The binder covers a largely hydrophobic face of the target's β-sheet, an exposed strand edge and a neighbouring helix. Its second and third helices lie across this surface, while its strand pairs with the edge. The target is a DUF2004 domain-containing protein from Fusobacterium sp.

Target sequence, possibly a single domain: ITKEWVDFHLEELGEVIEEEGLLKECDKKLSLDRQVLSIIKLNRIGIYPEYEDYAIWDYILDDEISGEILVIVTDKNGEIVDITWES

Starting binder: PRRRRGRRISFSALRRDLPGISKSTVTTTVRQLLSNFFGSDDGDDDDIDAIVDRLVEQFENAEFEVVEEEE

A model of the two together, with the target as the first chain:
Amino acid sequence: ITKEWVDFHLEELGEVIEEEGLLKECDKKLSLDRQVLSIIKLNRIGIYPEYEDYAIWDYILDDEISGEILVIVTDKNGEIVDITWES
Amino acid sequence: PRRRRGRRISFSALRRDLPGISKSTVTTTVRQLLSNFFGSDDGDDDDIDAIVDRLVEQFENAEFEVVEEEE
Repeated sequence: ITKEWVDFHLEELGEVIEEEGLLKECDKKLSLDRQVLSIIKLNRIGIYPEYEDYAIWDYILDDEISGEILVIVTDKNGEIVDITWES
Repeated sequence: PRRRRGRRISFSALRRDLPGISKSTVTTTVRQLLSNFFGSDDGDDDDIDAIVDRLVEQFENAEFEVVEEEE
């Protein structure tokens, strides 16, 4: 799913990403996909102690440019249960 | 996602006994994101590890919203 999320950003938002200079500080030896991944931000963590989906991690590209969220769910041991894309 | 209470904190504040929420968990989630995407035969080499390290260090010093929900 992460590949699709990255591809979406490059295909649909690539011009905006370039105009905003989001990748300017990235190592240019990296492929564009890796450059995008290298600048993700941890936006939010939701903690739900009574649920199997104990912690929900929202990773974003940029709060102003993209509403697409990579969501990772971990259990109480910190092990990954699920990865989803929310918009 | 609109049920969040909007506390902004850093990982140094999270050291208070939240099971499964730690720097190692951040590393695990970030590694999973990068690993699944790049799925290389030869391991994606040191670039992936370097990206993980930078992101984790960045997140340690950043503020982000933590939402707690009970029921």

All structures and binding outcomes here are computer predictions, not measurements. Each trial mutates the current lead, initially the starting binder, and is compared with it.

## Trial 1: Gly20 and Phe59

Gly20 to Met changes a loop residue whose backbone hydrogen bonds to target Lys76, and Phe59 to Asp replaces a ring lying against target Ile40, Lys41, Leu42 and Tyr59. The pair ranks far lower and is dropped. The binder cannot be placed reliably, plausibly because a charge now replaces a ring at a hydrophobic site, though losing glycine may also matter.

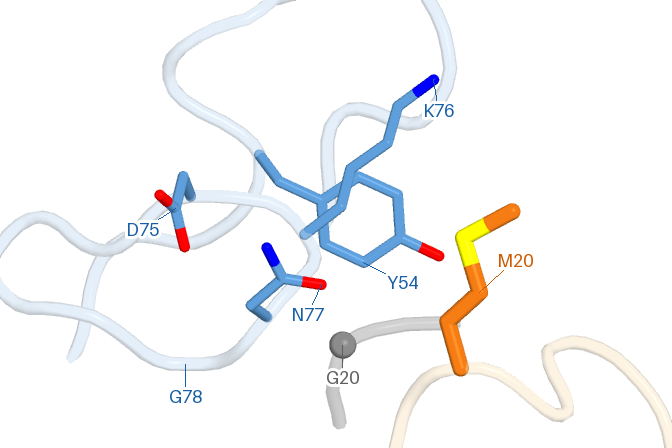
Gly20 to Met near target Tyr54 and Lys76, with the old residue gray, the new one orange and the target's residues blue. These views use one predicted model apiece and draw its polar contacts as dashes; the description keeps to bonds found in a majority of the models.

## Trial 2: Gly20, Gln32 and Asp47

Gly20 to Pro comes with Gln32 to Glu and Asp47 to Asn. Gln32 touches target Ile80 and Ile83, and Asp47 forms a salt bridge with target Arg34. The predicted effect is negative. The binder shifts, Pro20 and Glu32 make no lasting contact, and the bridge disappears. Any of these losses could be responsible.

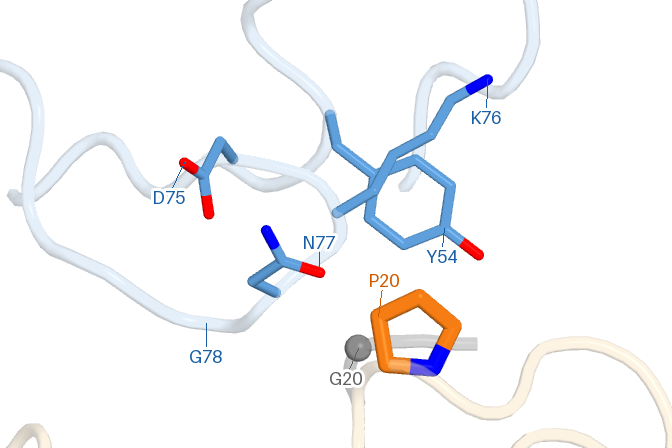
Gly20 to Pro near target Tyr54 and Lys76.

## Trial 3: Arg8 and Ser22

Arg8 to Asn and Ser22 to Lys alter loop residues that graze target Asn43 and Trp57, respectively. Predicted binding is about the same, so neither is kept. Neither new residue settles against the target, suggesting that these positions are peripheral.

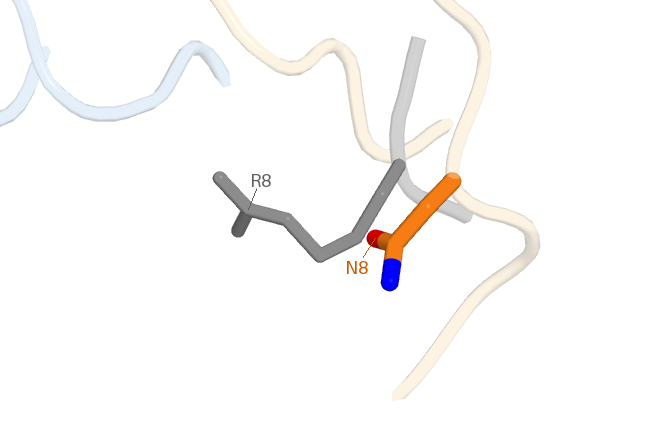
Arg8 to Asn, with the old binder overlaid on the new pose.

## Trial 4: Thr25, Leu34 and Ile51

The mutations are Thr25 to Tyr, beside target Trp57 and Gly78; Leu34 to Tyr, against target Leu37; and Ile51 to Leu, against target Arg34 and Ser38. The variant ranks about level, and the current lead stays. Tyr25 hydrogen bonds to target Thr74 and Asp75, and Tyr34 to target Arg34. However, the binder shifts and loses hydrogen bonds from its Pro19 and Gly20, perhaps cancelling the gains.

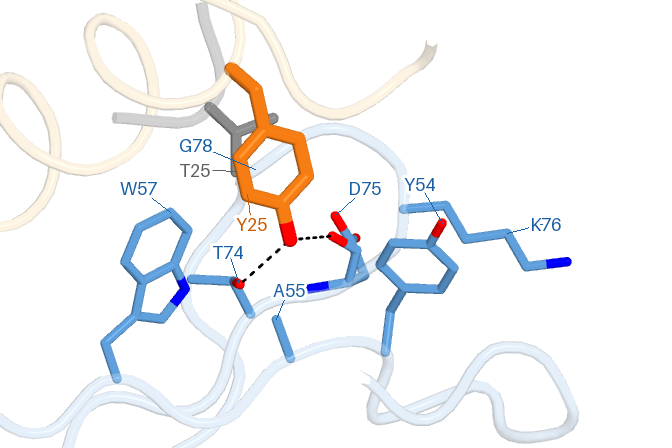
Thr25 to Tyr among target Tyr54, Trp57, Thr74 and Asp75.

## Trial 5: Ile21 and Ile51

Ile21 to Glu replaces a side chain resting on target Ile45, Tyr54 and Trp57, while Ile51 to Tyr enlarges one facing target Arg34 and Ser38. This design is predicted to bind much worse, with no dependable bound arrangement. A carboxylate probably suits the hydrophobic patch poorly, but tyrosine could also crowd the target's helix.

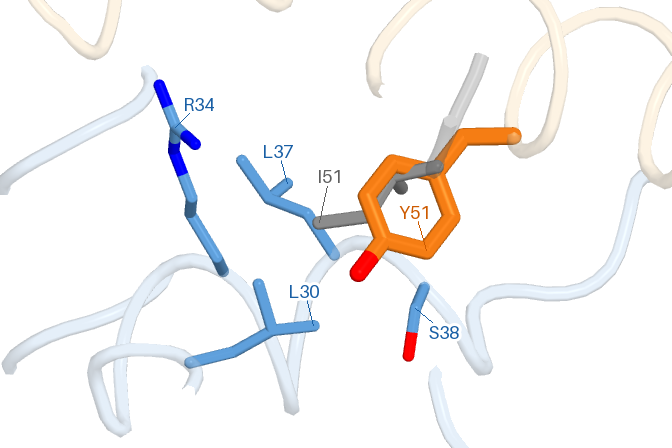
Ile51 to Tyr beside target Arg34, Leu37 and Ser38.

## Trial 6: Asn36

Asn36 to Asp adds a charge to a loop residue that only brushes target Ile83. It ranks higher and becomes the current lead. Asp36 has no persistent target contact, but the binder shifts: Ile21 reaches target Ile47, Arg54 engages target Ile39 and Ile40, and Asp47 loses its salt bridge. The contacts do not explain why aspartate causes this.

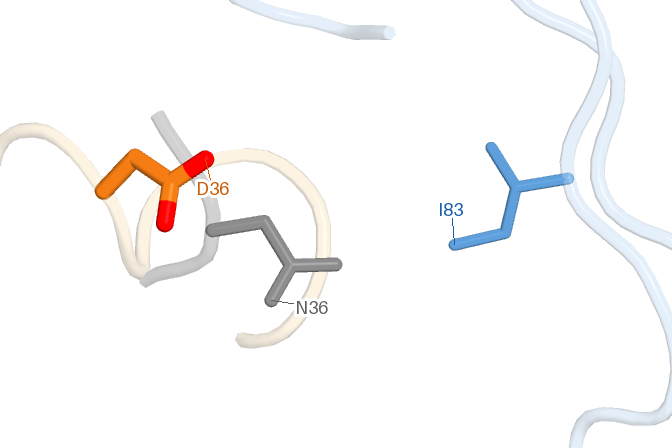
Asn36 to Asp near target Ile83.

## Trial 7: Asp41, Leu55 and Phe64

Asp41 to Leu, Leu55 to Arg and Phe64 to Ser come together. Asp41 skims target Arg34, Leu55 sits on target Ile40 and Lys41, and Phe64 covers target Ile45 and Ile47. The predicted effect is strongly negative, and the binder's placement becomes uncertain. Replacing hydrophobic interface residues with polar ones is a likely cause, although no single mutation can be blamed.

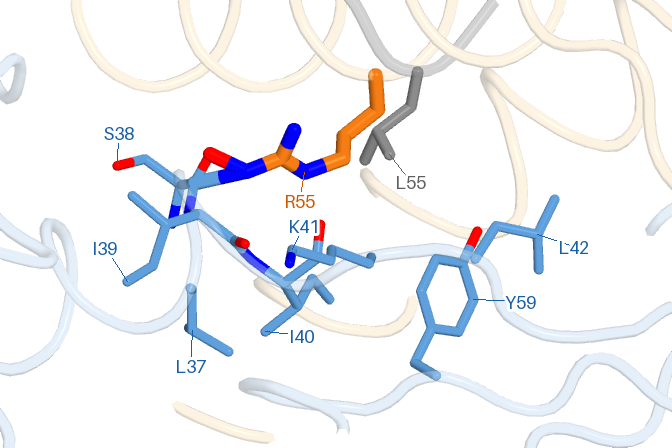
Leu55 to Arg near target Ile40, Lys41 and Tyr59.

## Trial 8: Arg2, Ile21 and Leu34

Arg2 to Pro changes a contact with target Ile56. Ile21 to Val shortens a side chain on target Ile47, Tyr54 and Trp57, and Leu34 to Val shortens one on target Leu37. Together they are expected to hurt. Pro2 meets target Tyr51 and Val34 keeps its partner, but Val21 scarcely reaches target Ile47, suggesting an underfilled patch.

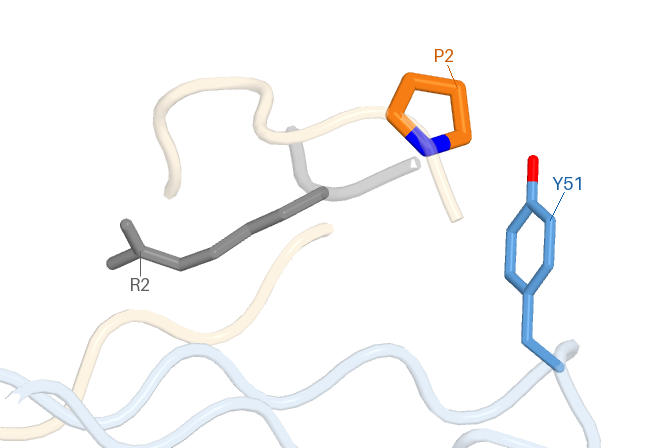
Arg2 to Pro near target Tyr51, with the old binder overlaid on the new pose.

## Trial 9: Gln32

Gln32 to Arg changes a helix residue lying along target Ile80 and Ile83. It is predicted to diminish binding. Arg32 retains only the Ile80 contact. A neutral side chain may suit these isoleucines better, which would also fit the glutamate in trial 2.

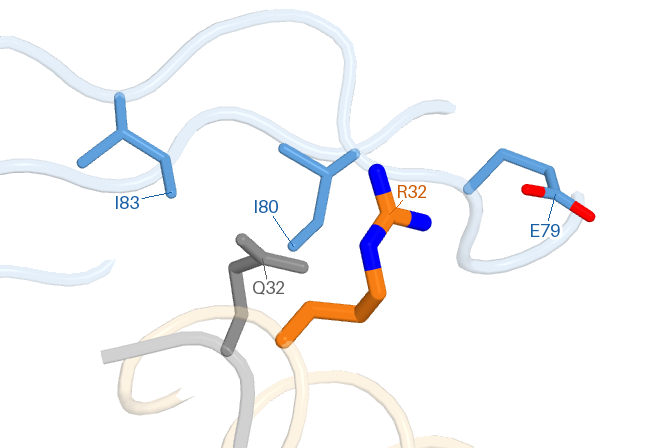
Gln32 to Arg beside target Glu79, Ile80 and Ile83.

## Trial 10: Leu18 and Thr25

Leu18 to Phe enlarges a loop residue that just reaches target Ile47 and Tyr54, and Thr25 to Ile changes one against target Trp57 and Thr74. The pair is predicted to boost binding and is carried forward. Phe18 rests on target Ile47 and Pro49, Ile25 rests on target Trp57 and Gly78, and binder Glu63 gains a backbone hydrogen bond to target Asn43. Fuller hydrophobic coverage, from either mutation or both, is a plausible reason.

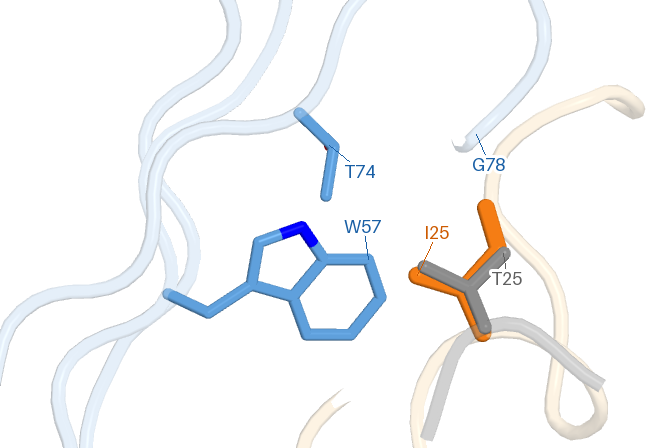
Thr25 to Ile beside target Trp57, Thr74 and Gly78.

## Trial 11: Phe38 and Glu63

Phe38 to Tyr modifies a ring against target Arg34. Glu63 to Val changes a strand residue that touches target Arg44 and pairs with the backbone of target Asn43 and Ile45. The predicted effect is roughly neutral, and neither is adopted. These contacts all persist, consistent with pairing that relies on the main chain.

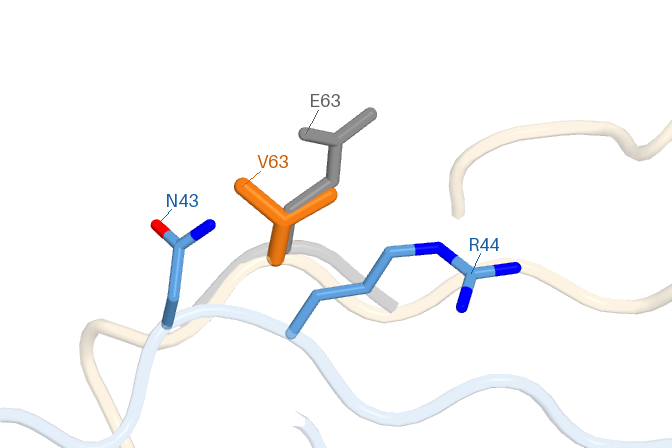
Glu63 to Val beside target Asn43 and Arg44.

## Trial 12: Phe64 and Glu68

Phe64 to Tyr alters the ring on target Ile45, and Glu68 to Leu alters a residue grazing target Pro49. The ranking hardly moves, so the current lead stands. Tyr64 keeps its contact and Leu68 settles against the proline, apparently adding little.

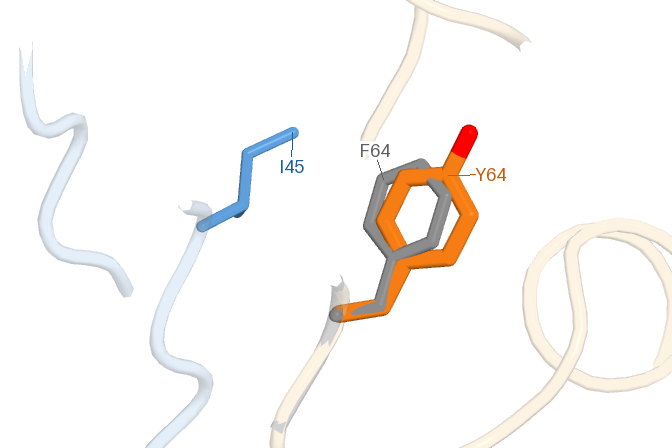
Phe64 to Tyr beside target Ile45.

## Trial 13: Val26 and Leu33

Val26 to Thr and Leu33 to Glu change the second helix, where Val26 touches target Trp57 and Leu33 sits among target Tyr59, Leu70 and Ile72. The design ranks far lower. Thr26 loses its contact, and Glu33 leaves that cluster for target Thr2 and Ile83. This face probably offers polar groups too little compensation for shedding water.

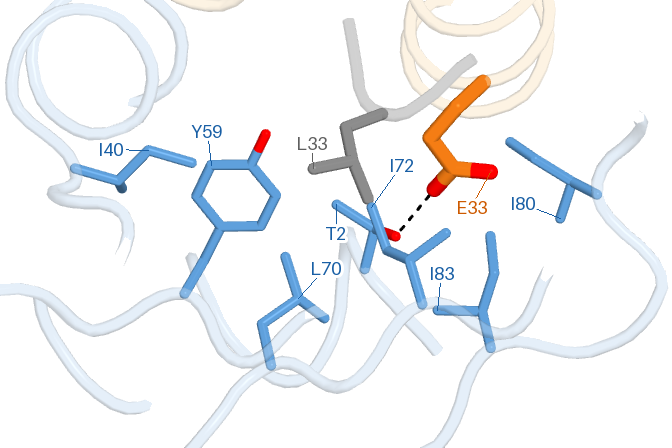
Leu33 to Glu among target Thr2, Tyr59, Leu70, Ile72 and Ile83.

## Trial 14: Leu33 and Glu63

Leu33 to Ile revisits the same cluster, and Glu63 to Tyr revisits the strand beside target Arg44. Predicted binding is essentially unchanged, and neither is kept. Ile33 still touches target Tyr59 and Ile72, suggesting that another aliphatic shape is tolerated. Tyr63 keeps the backbone bond to target Ile45 but loses the one to Asn43.

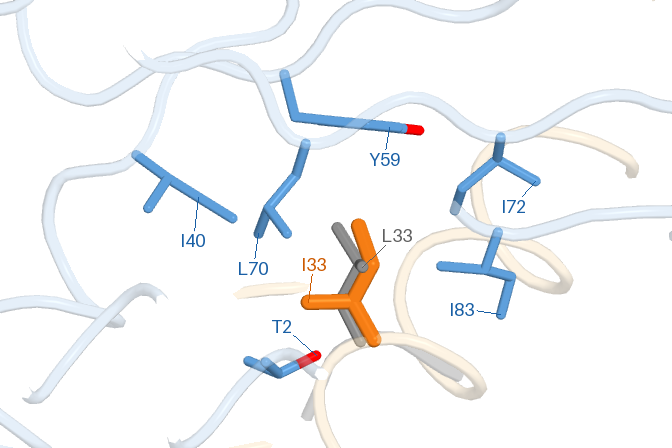
Leu33 to Ile among target Thr2, Tyr59, Leu70 and Ile72.

## Trial 15: Val66

Val66 to Ser changes a strand residue nestled against target Ile47 and Pro49. This mutation alone is expected to hurt greatly. Ser66 makes only a glancing contact with target Ile45. Valine likely supplies both hydrophobic cover and a preference for strand geometry that serine cannot match.

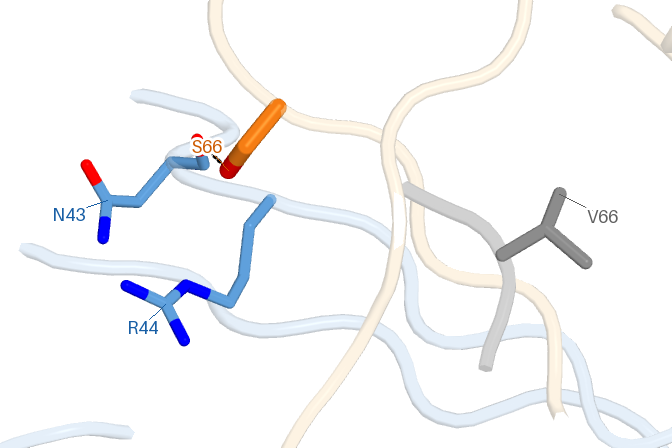
Val66 to Ser with target Asn43 and Arg44, the old binder overlaid on the new pose.

## Trial 16: Thr28, Val67 and Glu69

Thr28 to Arg, Val67 to Ile and Glu69 to Pro come together. Thr28 touches target Ile80, Val67 pairs with target Ile47 and touches Tyr48, and Glu69 hydrogen bonds to target Tyr51. The variant is predicted to bind far better and becomes the current lead.

Arg28 hydrogen bonds to the backbone of target Asn77, Ile67 adds contact with target Gly46, and Pro69 lies against target Glu50. The new bond, fuller packing and removal of a negative charge near that glutamate could each contribute, but their effects are not separated.

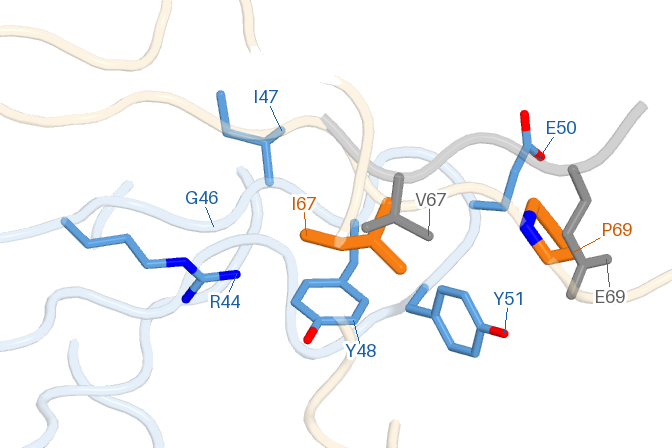
Val67 to Ile and Glu69 to Pro along target Gly46, Ile47, Tyr48 and Glu50.

## What the target wants

The best design overall comes from trial 16 and ranks far higher than the start. It carries Leu18 to Phe, Thr25 to Ile, Thr28 to Arg, Asn36 to Asp, Val67 to Ile and Glu69 to Pro.

Final binder: PRRRRGRRISFSALRRDFPGISKSIVTRTVRQLLSDFFGSDDGDDDDIDAIVDRLVEQFENAEFEVIEPEE

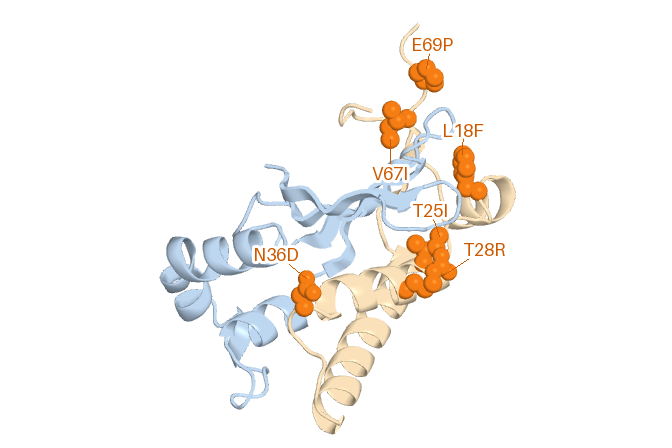
The final complex, with the target pale blue, the binder pale orange and side chains that differ from the start as orange spheres.

The predictions favor hydrophobic cover across the sheet. Binder Phe18, Ile21, Ile25 and Val26 cover the region around target Ile47 and Trp57. Position 33 suits leucine or isoleucine near target Ile72, while binder Leu55 and Phe59 cover target Ile40 and Leu42.

They also favor a strand, binder positions 63 to 67, paired with the backbone of target Asn43, Ile45 and Ile47. Val66 has the clearest individual support, whereas position 63 accepts varied side chains and position 64 takes phenylalanine or tyrosine. At the binder's rim they favor neutral Gln32, Asp36, and the combination of Arg28, Ile67 and Pro69.

The predictions argue against serine at binder position 66 and arginine at 32. Charges at 21, 33, 55 and 59 also look best avoided: each appears only alongside other mutations, but every such design ranks far lower.